# Mutational analysis of a minibinder against a Ferrithrix thermotolerans transcriptional regulator

The target is the C-terminal portion of a transcriptional regulatory protein from Ferrithrix thermotolerans DSM 19514. The site addressed here spans helices and neighbouring strands and loops, and presents a mixture of nonpolar, polar and charged side chains.

Target sequence: MNAAVATMTSAGNGPHRVDTEVLRAQDTELDLGARLLCVGARCMPLPAKEFELLFVLLAHAGQVVHREQLLAAGWTNPREVGKALEVYIPRLREKIETDPHHPTHIRTVCGIGYIFDREALGWAS

The starting design is a minibinder of 74 residues that faces this site with two helices.

Starting sequence: MDYTEEELEKILEFGRAVKEVLNAAEEVHKMPESEERRKAKRRLRRLFERMPRKPPELTRVLHQIKERERAAAQ

Predicted starting complex, target first:
């Protein structure tokens, strides 16, 4: 189960990584047990809401996640919908994107939601 | 924007499934290395494998909502 959907364990994910809870797409790695984000060689812990949103996006890498789905995963009250994502998505982009104003990982799908691209357009890593 | 009852149910079901995985991950995160932690990791894996992969019909429903919003806009 390491095709288009990220897996928690992968046979091709290093010689001794079979029991880690890690999601990957592009140069981004999220360790679920450690709540640690790694982008290339840089690793940092994530605040709870950023971790939860990134988990959903990475678990569905390559698929559009609707705004309501993201909010239902992280919040109990959907009436706070638009303002929350406008705060947290930029925070994730600052940690993941080379240039948050021209994202190549977390893209907005106007009027619908967000997608974590599985591959950068134009070349594979 | 308004959702049908069916659409809202699917959104909430998705949220609950994701929250189960996130809660299991937090439990693993808080645990010291132990047999209990290894058991919690296996449960986390099973919950993740059962989590819905954003069903195609929900995606189409959300697209239809977007089209309705465009038709209603000035």
């Amino acid at each position: 189960m390491n095709a288009a959907v990220a897996t928690m364990t992968s046979a091709g994910n290093g010689p001794h990584r079979v029991d880690t809870e890690v999601l990957r797409a592009q140069d981004t790695e999220l360790d679920l047990g450690a709540r640690l984000l790694c982008v290339g060689a840089r690793c940092m812990p994530l605040p709870a809401k950023e971790f939860e949103l990134l988990f959903v996006l990475l678990a569905h890498a390559g698929q559009v996640v609707h705004r309501e789905q993201l909010l239902a995963a992280g919040w109990t009250n959907p009436r706070e919908v638009g303002k929350a994502l406008e705060v947290y998505i930029p925070r994730l982009r600052e940690k993941i994107e080379t240039d948050p104003h021209h994202p190549t990982h977390i893209r907005t799908v106007c009027g619908i939601g967000y997608i974590f691209d599985r591959e950068a357009l134009g070349w594979a890593s | 924007m308004d959702y049908t009852e069916e659409e809202l149910e699917k959104i909430l079901e998705f949220g609950r499934a994701v929250k189960e995985v996130l809660n299991a991950a937090e439990e693993v995160h808080k645990m010291p290395e132990s047999e209990e932690r290894r058991k919690a990791k296996r449960r986390l894996r099973r919950l993740f494998e059962r989590m819905p992969r954003k069903p195609p019909e929900l995606t189409r429903v959300l697209h239809q909502i977007k089209e309705r919003e465009r038709a209603a806009a000035q």

All structures and all changes in binding described here are computational predictions, and none has been checked by experiment. Each round introduces a mutation into the running best, initially the starting design, and the mutation is carried forward only if the modelled interface improves.

## Round 1: Val21 to Asn

Mutating binder Val21 to Asn produces a large predicted loss, and the starting design remains the running best. Val21 lies in the first helix and rests against the ring of target Phe55. With Asn in its place, the binder cannot be positioned reliably, so no new contacts can be described. A likely explanation is that a polar amide gives up water on burial and finds no good hydrogen-bonding partner on an aromatic surface.

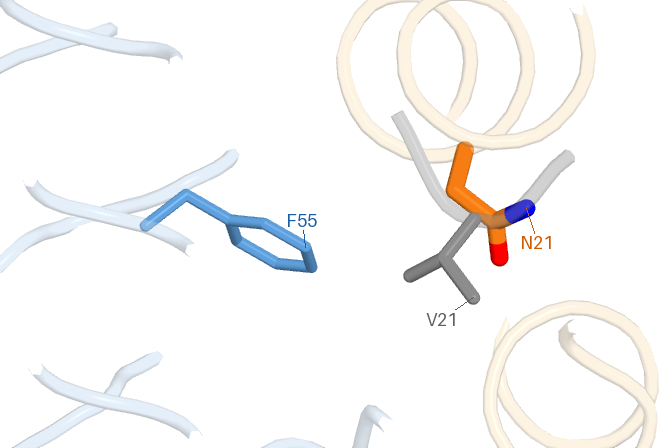
Binder Val21 to Asn beside target Phe55, with the old side chain in gray, the new one in orange and the target residue in blue. Throughout, dashed lines are the polar contacts of just the one model drawn; the text goes by what most predictions agree on, which may be fewer bonds.

## Round 2: Pro55 to Phe

With binder Pro55 to Phe, in the second helix, the modelled interface improves greatly, and this variant becomes the running best. Neither residue holds a consistent contact with the target at this stage. Elsewhere, binder Tyr3 gains packing and a backbone hydrogen bond with target Arg79, and binder Leu12 meets target Pro78. Binder Lys19 stops packing against target Ala73, and hydrogen bonds disappear between binder His29 and target Gly33 and between the binder Pro52 backbone and target His60.

These exchanges do not obviously account for so large a gain. Because proline lacks the amide hydrogen needed for regular helical bonding, its removal may let the second helix adopt a more suitable shape.

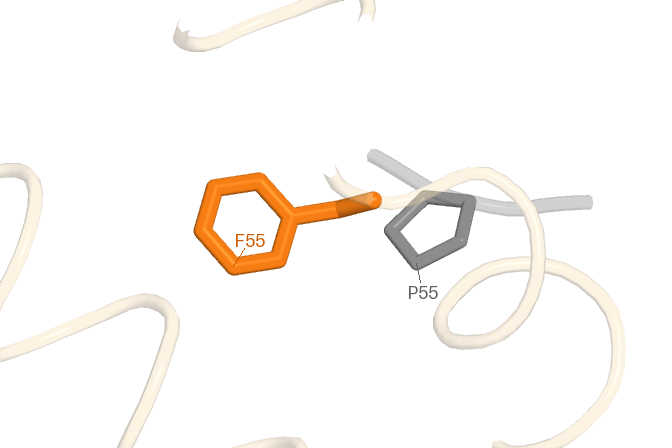
Binder Pro55 to Phe, with the old binder superimposed on the new pose and no target residue near enough to be drawn.

## Round 3: Leu8 to Ile

Binder Leu8 to Ile is predicted to be harmful and is discarded. Leu8, early in the first helix, only grazes target Pro78 and Arg79, and Ile keeps just the marginal contact with Arg79. So small a difference explains little. Isoleucine branches next to the backbone and generally suits helices less well than leucine, which may contribute.

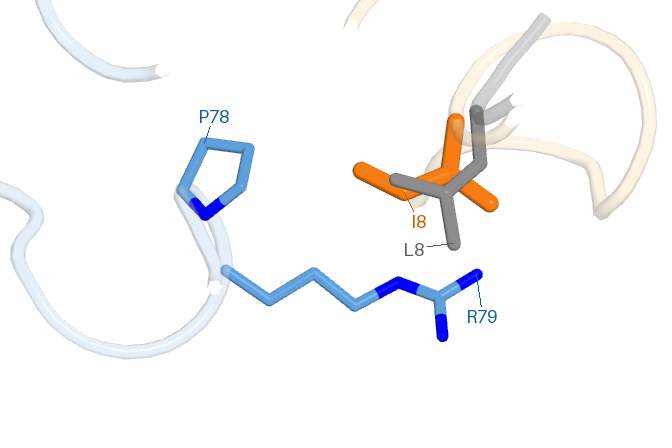
Binder Leu8 to Ile, with target Pro78 and Arg79.

## Round 4: Pro52 to Val

Changing binder Pro52 to Val brings a predicted gain, and the running best now carries both Val52 and Phe55. Proline and valine alike only brush target His60 from this position in the second helix. The nearby binder Phe55, however, now settles against target His60, Gln63 and Val65. Binder Glu69 also ceases to lie near the like charge of target Glu68, while binder Tyr3 gives up its interactions with target Arg79. The benefit therefore seems indirect: removing the proline may allow the helix to bring its aromatic ring onto the target.

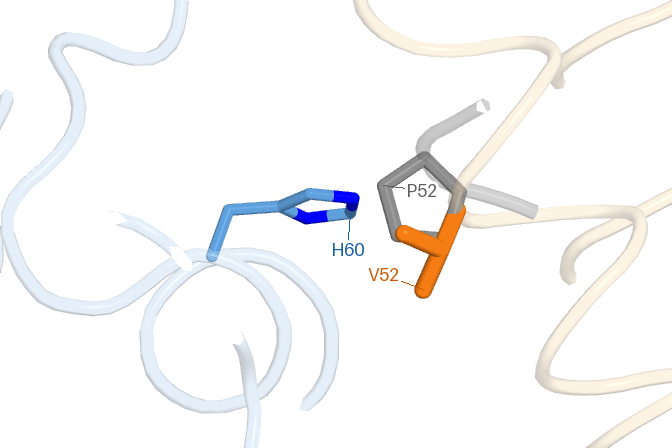
Binder Pro52 to Val, with target His60.

## Round 5: His29 to Asn

Binder His29 to Asn is predicted to be harmless, but offers no advantage and is not retained. Late in the first helix, His29 lies against target loop residues Gly33 and Ala34. Asn keeps the Gly33 contact, and its backbone and that of binder Met31 form hydrogen bonds to target Arg17. Binder Lys41 also bonds to the backbone of target Asp19. These additions may be offset by the lost Ala34 contact and by repulsion between binder Arg37 and target Arg17, which now lie close together.

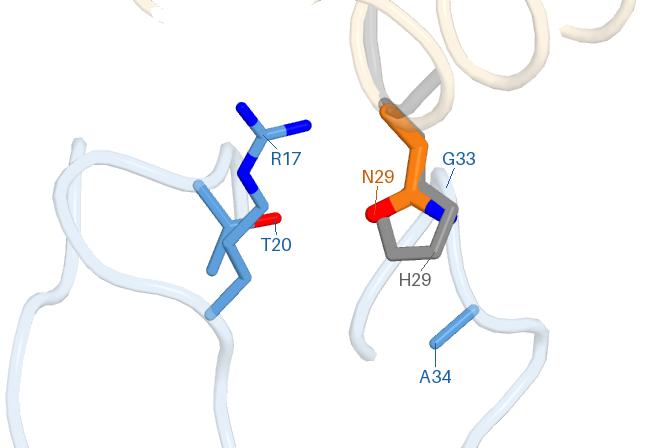
Binder His29 to Asn, with target Arg17, Thr20, Gly33 and Ala34.

## Round 6: Ile11 to His

On mutation of binder Ile11 to His, the modelled interface deteriorates sharply, so Ile stays. From the first helix, Ile11 makes only glancing contact with target Glu68 and Ala72. His sits more firmly against Glu68, but the backbone hydrogen bond between binder Phe55 and target Gln69 is lost. The polar, planar ring may fit poorly where an aliphatic group sat, disturbing the seating of the second helix.

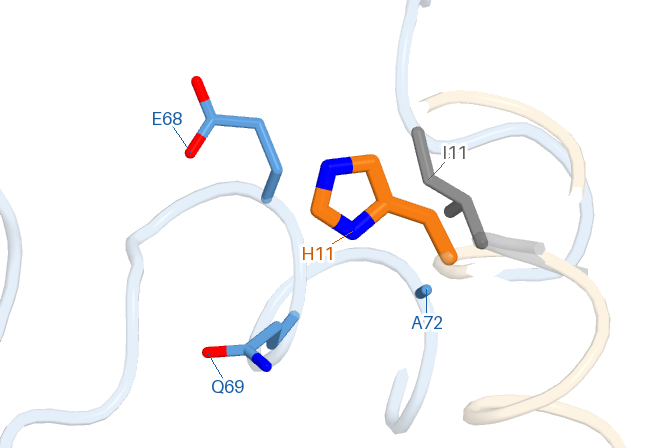
Binder Ile11 to His, with target Glu68, Gln69 and Ala72.

## Round 7: Glu26 to Pro

Binder Glu26 to Pro gives neither a predicted gain nor a loss, and the running best stands. Glu26 lightly touches target Arg35, whereas Pro packs against it. Proline is often costly within a helix, but this late part of the first helix appears to accommodate it, suggesting that the penalty depends on location.

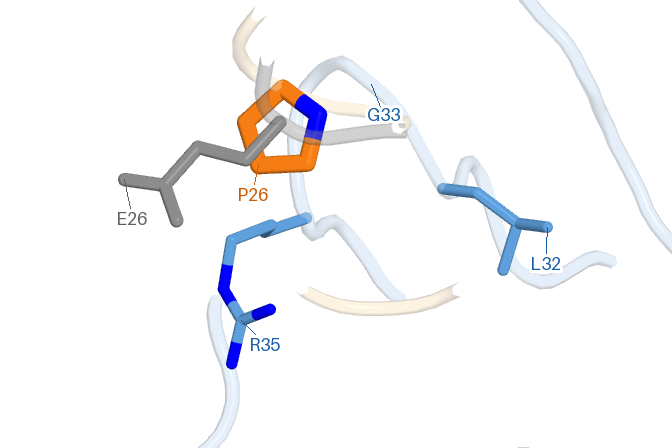
Binder Glu26 to Pro, with target Leu32, Gly33 and Arg35.

## Round 8: His29 to Val

After binder His29 to Val, the modelled interface is about as good as before, and His is kept. Val maintains contact with target Gly33 but not Ala34, while binder Tyr3 regains packing against target Arg79. Since both a polar amide and a small hydrocarbon can stand in for it, the imidazole ring seems dispensable beside this target loop.

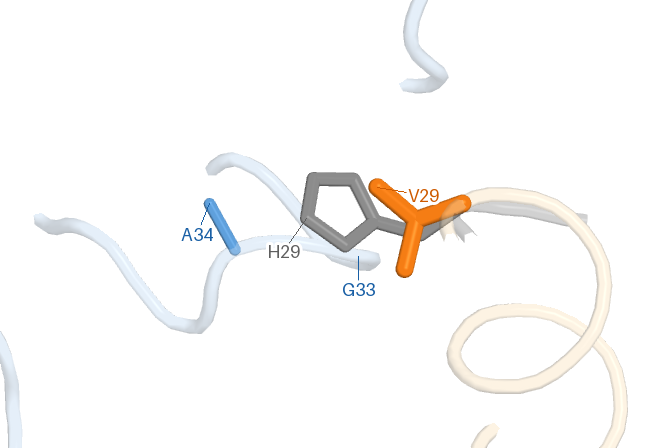
Binder His29 to Val, with target Gly33 and Ala34.

## Round 9: Val52 to Ala

Binder Val52 to Ala is predicted to be harmless, and Val remains in the running best. Ala has the same faint contact with target His60 as Val. Their equivalence supports the inference that the gain in round 4 comes from removing proline and owes little to the particular shape of valine.

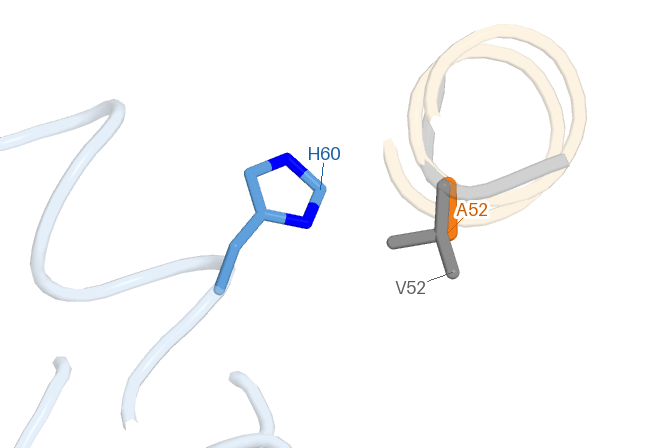
Binder Val52 to Ala, with target His60.

## Round 10: Glu26 to Gln

Mutating binder Glu26 to Gln makes no appreciable predicted difference and is not carried forward. The neutral amide skims target Gly33 as well as Arg35, which the original carboxylate also only just reaches. Together with the proline variant, this suggests that any attraction between binder Glu26 and target Arg35 contributes little.

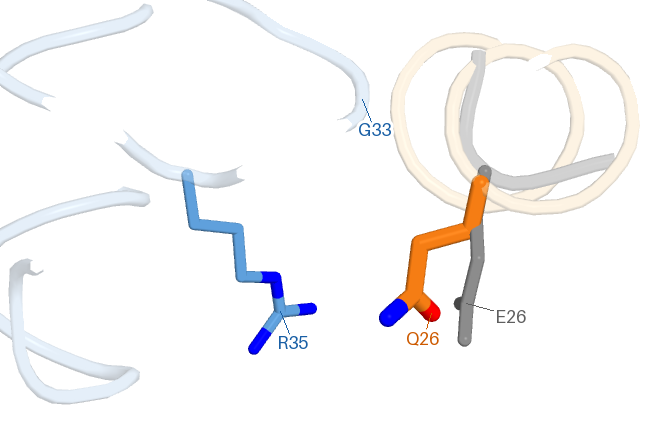
Binder Glu26 to Gln, with target Gly33 and Arg35.

## Round 11: Phe14 to Leu

Binder Phe14 to Leu results in a predicted loss and is rejected. The Phe14 ring projects from the first helix onto target Val56, His60 and Gln69, of which Leu retains only Gln69. Binder Phe55 exchanges its contacts with target Gln63 and Val65 for Val56, and binder Lys19 loses its hydrogen bond to the target Ala72 backbone. New packing between binder Leu8 and target Pro78 does not compensate. The smaller side chain plausibly leaves a gap that binder Phe55 fills at the expense of its own contacts.

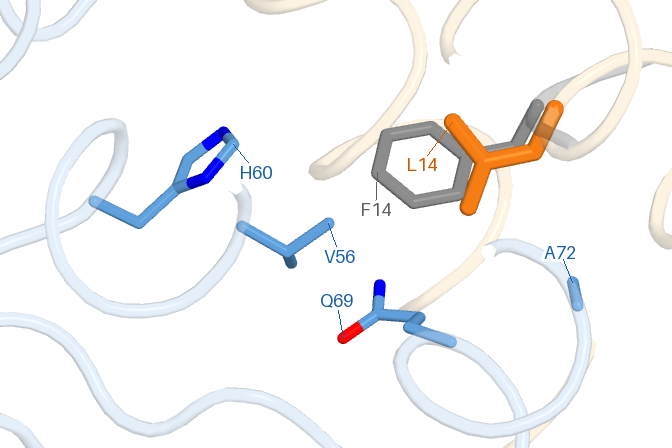
Binder Phe14 to Leu, with target Val56, His60, Gln69 and Ala72.

## Round 12: His63 to Glu

With binder His63 to Glu, the modelled interface holds level, and the mutation is set aside. His63, in the second helix, has no persistent partner on the target, whereas Glu lies against target His66. The added contact may be too peripheral or too exposed to water to matter.

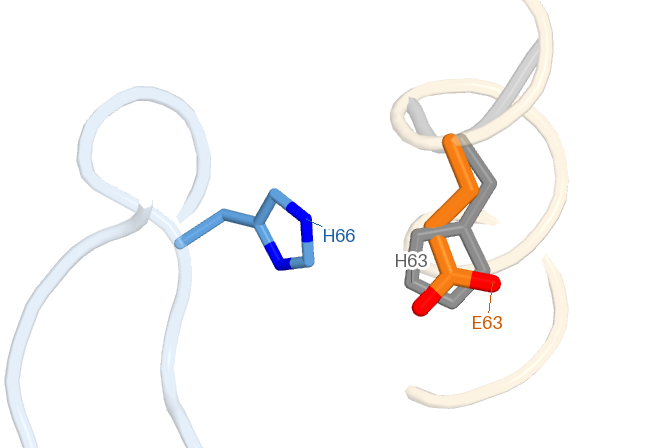
Binder His63 to Glu, with target His66.

## Round 13: Arg45 to Ala

Binder Arg45 to Ala is predicted to be harmless, although it does not displace the running best. Arg45, in the second helix, lies along target Met8 and forms a salt bridge with target Glu21. Ala loses the bridge and scarcely reaches Met8. Binder Lys41 also pairs with target Glu21, which may make the arginine redundant.

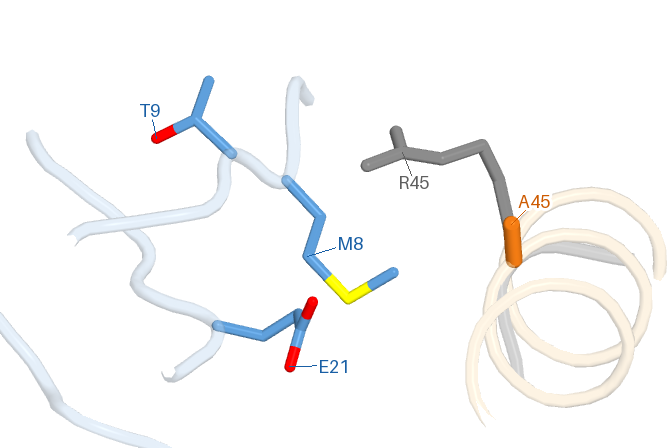
Binder Arg45 to Ala, with target Met8, Thr9 and Glu21.

## Round 14: Phe14 to Tyr

For binder Phe14 to Tyr, the predicted effect is neutral, and Phe is retained. Tyr still packs against target Gln69, but trades the packing against target Val56 and His60 for a hydrogen bond to His60. Set beside the loss with Leu, this points to a preference for a large aromatic side chain, with room for a hydroxyl group.

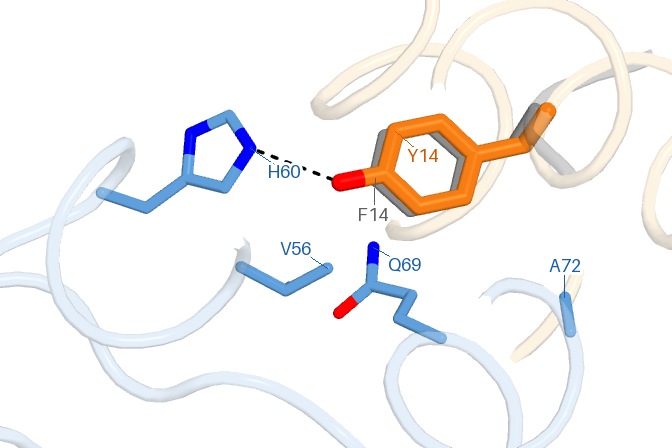
Binder Phe14 to Tyr, with target Val56, His60, Gln69 and Ala72.

## Round 15: Lys41 to Arg

Binder Lys41 to Arg leaves the modelled interface no better and no worse, so Lys stays. From the second helix, Lys41 forms salt bridges with target Asp19 and Glu21. Arg preserves the Glu21 bridge, rests against Asp19 and donates a hydrogen bond to target Ser10. Binder Met1 and Tyr3 also pick up contacts with target Arg79. Either positive side chain appears to complement the acidic patch.

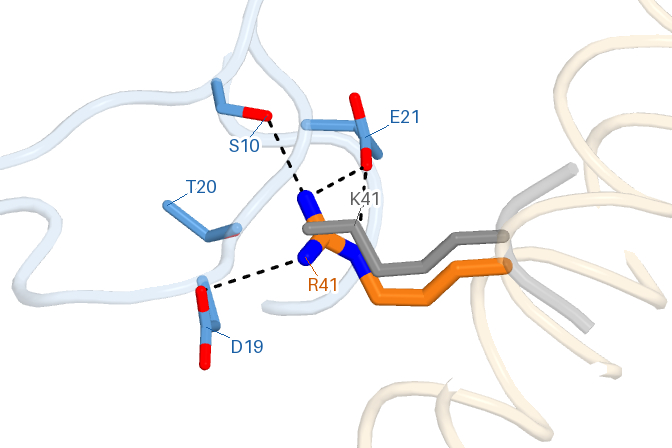
Binder Lys41 to Arg, with target Ser10, Asp19, Thr20 and Glu21.

## Round 16: Ile11 to Leu

The mutation of binder Ile11 to Leu is predicted to be harmless but is not adopted. Leu packs more fully against target Glu68 and Ala72 and reaches Pro78. Binder Tyr3 meets target Arg79, while binder Lys19 loses its hydrogen bond to the target Ala72 backbone. Given the large loss with His, aliphatic character seems more important here than the extent of direct contact.

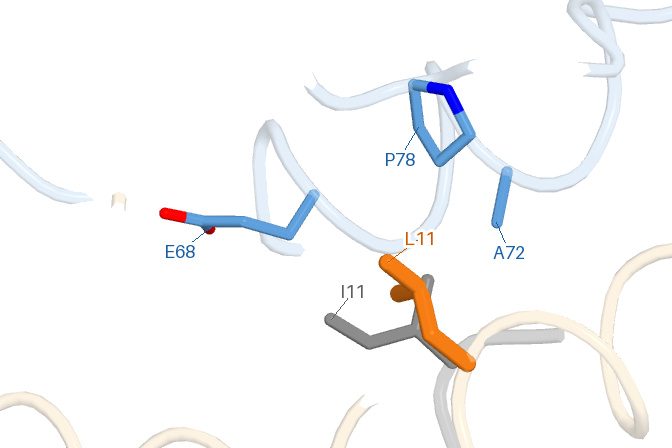
Binder Ile11 to Leu, with target Glu68, Ala72 and Pro78.

## Round 17: Leu58 to Arg

Binder Leu58 to Arg causes a large predicted loss and is discarded. Leu58, in the second helix, sits against target Gln69, as do binder Phe14 and Phe55. The Arg variant yields no dependable model of the complex, so its contacts are unknown. A long, charged side chain is probably difficult to accommodate among these nonpolar binder residues.

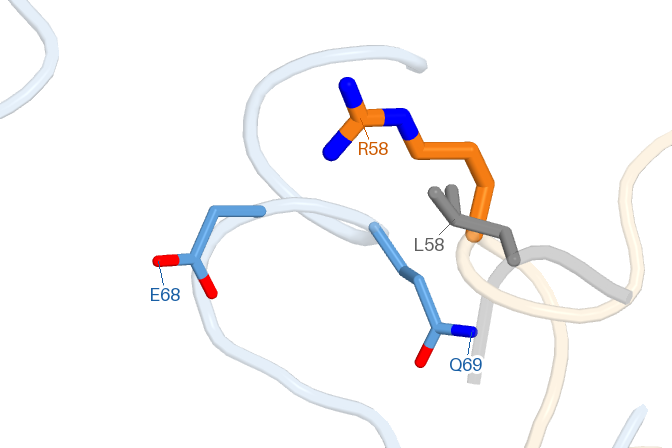
Binder Leu58 to Arg, with the variant superimposed on the earlier design's pose beside target Glu68 and Gln69.

## The final design and what the target favors

The best design overall is that of round 4, which combines binder Pro55 to Phe with Pro52 to Val. It shows a large predicted gain over the start, and its interface is modelled with confidence.

Final sequence: MDYTEEELEKILEFGRAVKEVLNAAEEVHKMPESEERRKAKRRLRRLFERMVRKFPELTRVLHQIKERERAAAQ

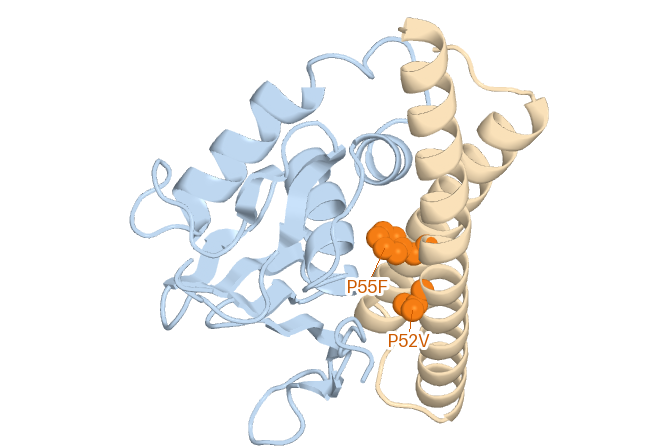
The whole final complex, with the target in pale blue, the binder in pale orange and the mutated binder side chains Val52 and Phe55 as orange spheres.

The predictions favor a nonpolar face around target Phe55, supplied by binder Val18, Val21, Leu22, Phe48 and Met51, although only Val21 among these is probed by mutation. Around target His60 and Gln69, they favor an aromatic ring at binder position 14 and a nonpolar residue such as Leu at 58, supported by Ile or Leu at 11. Binder Phe55 joins this cluster, but the value of its ring is not separated from that of removing proline.

At the margins, Lys or Arg at binder position 41 suits target Asp19 and Glu21, while binder positions 26, 29, 45 and 63 tolerate the replacements tried without predicted benefit. The predictions argue against proline at binder positions 52 and 55, Ile at 8, Leu at 14, and polar or charged residues of the kinds tried at 11, 21 and 58.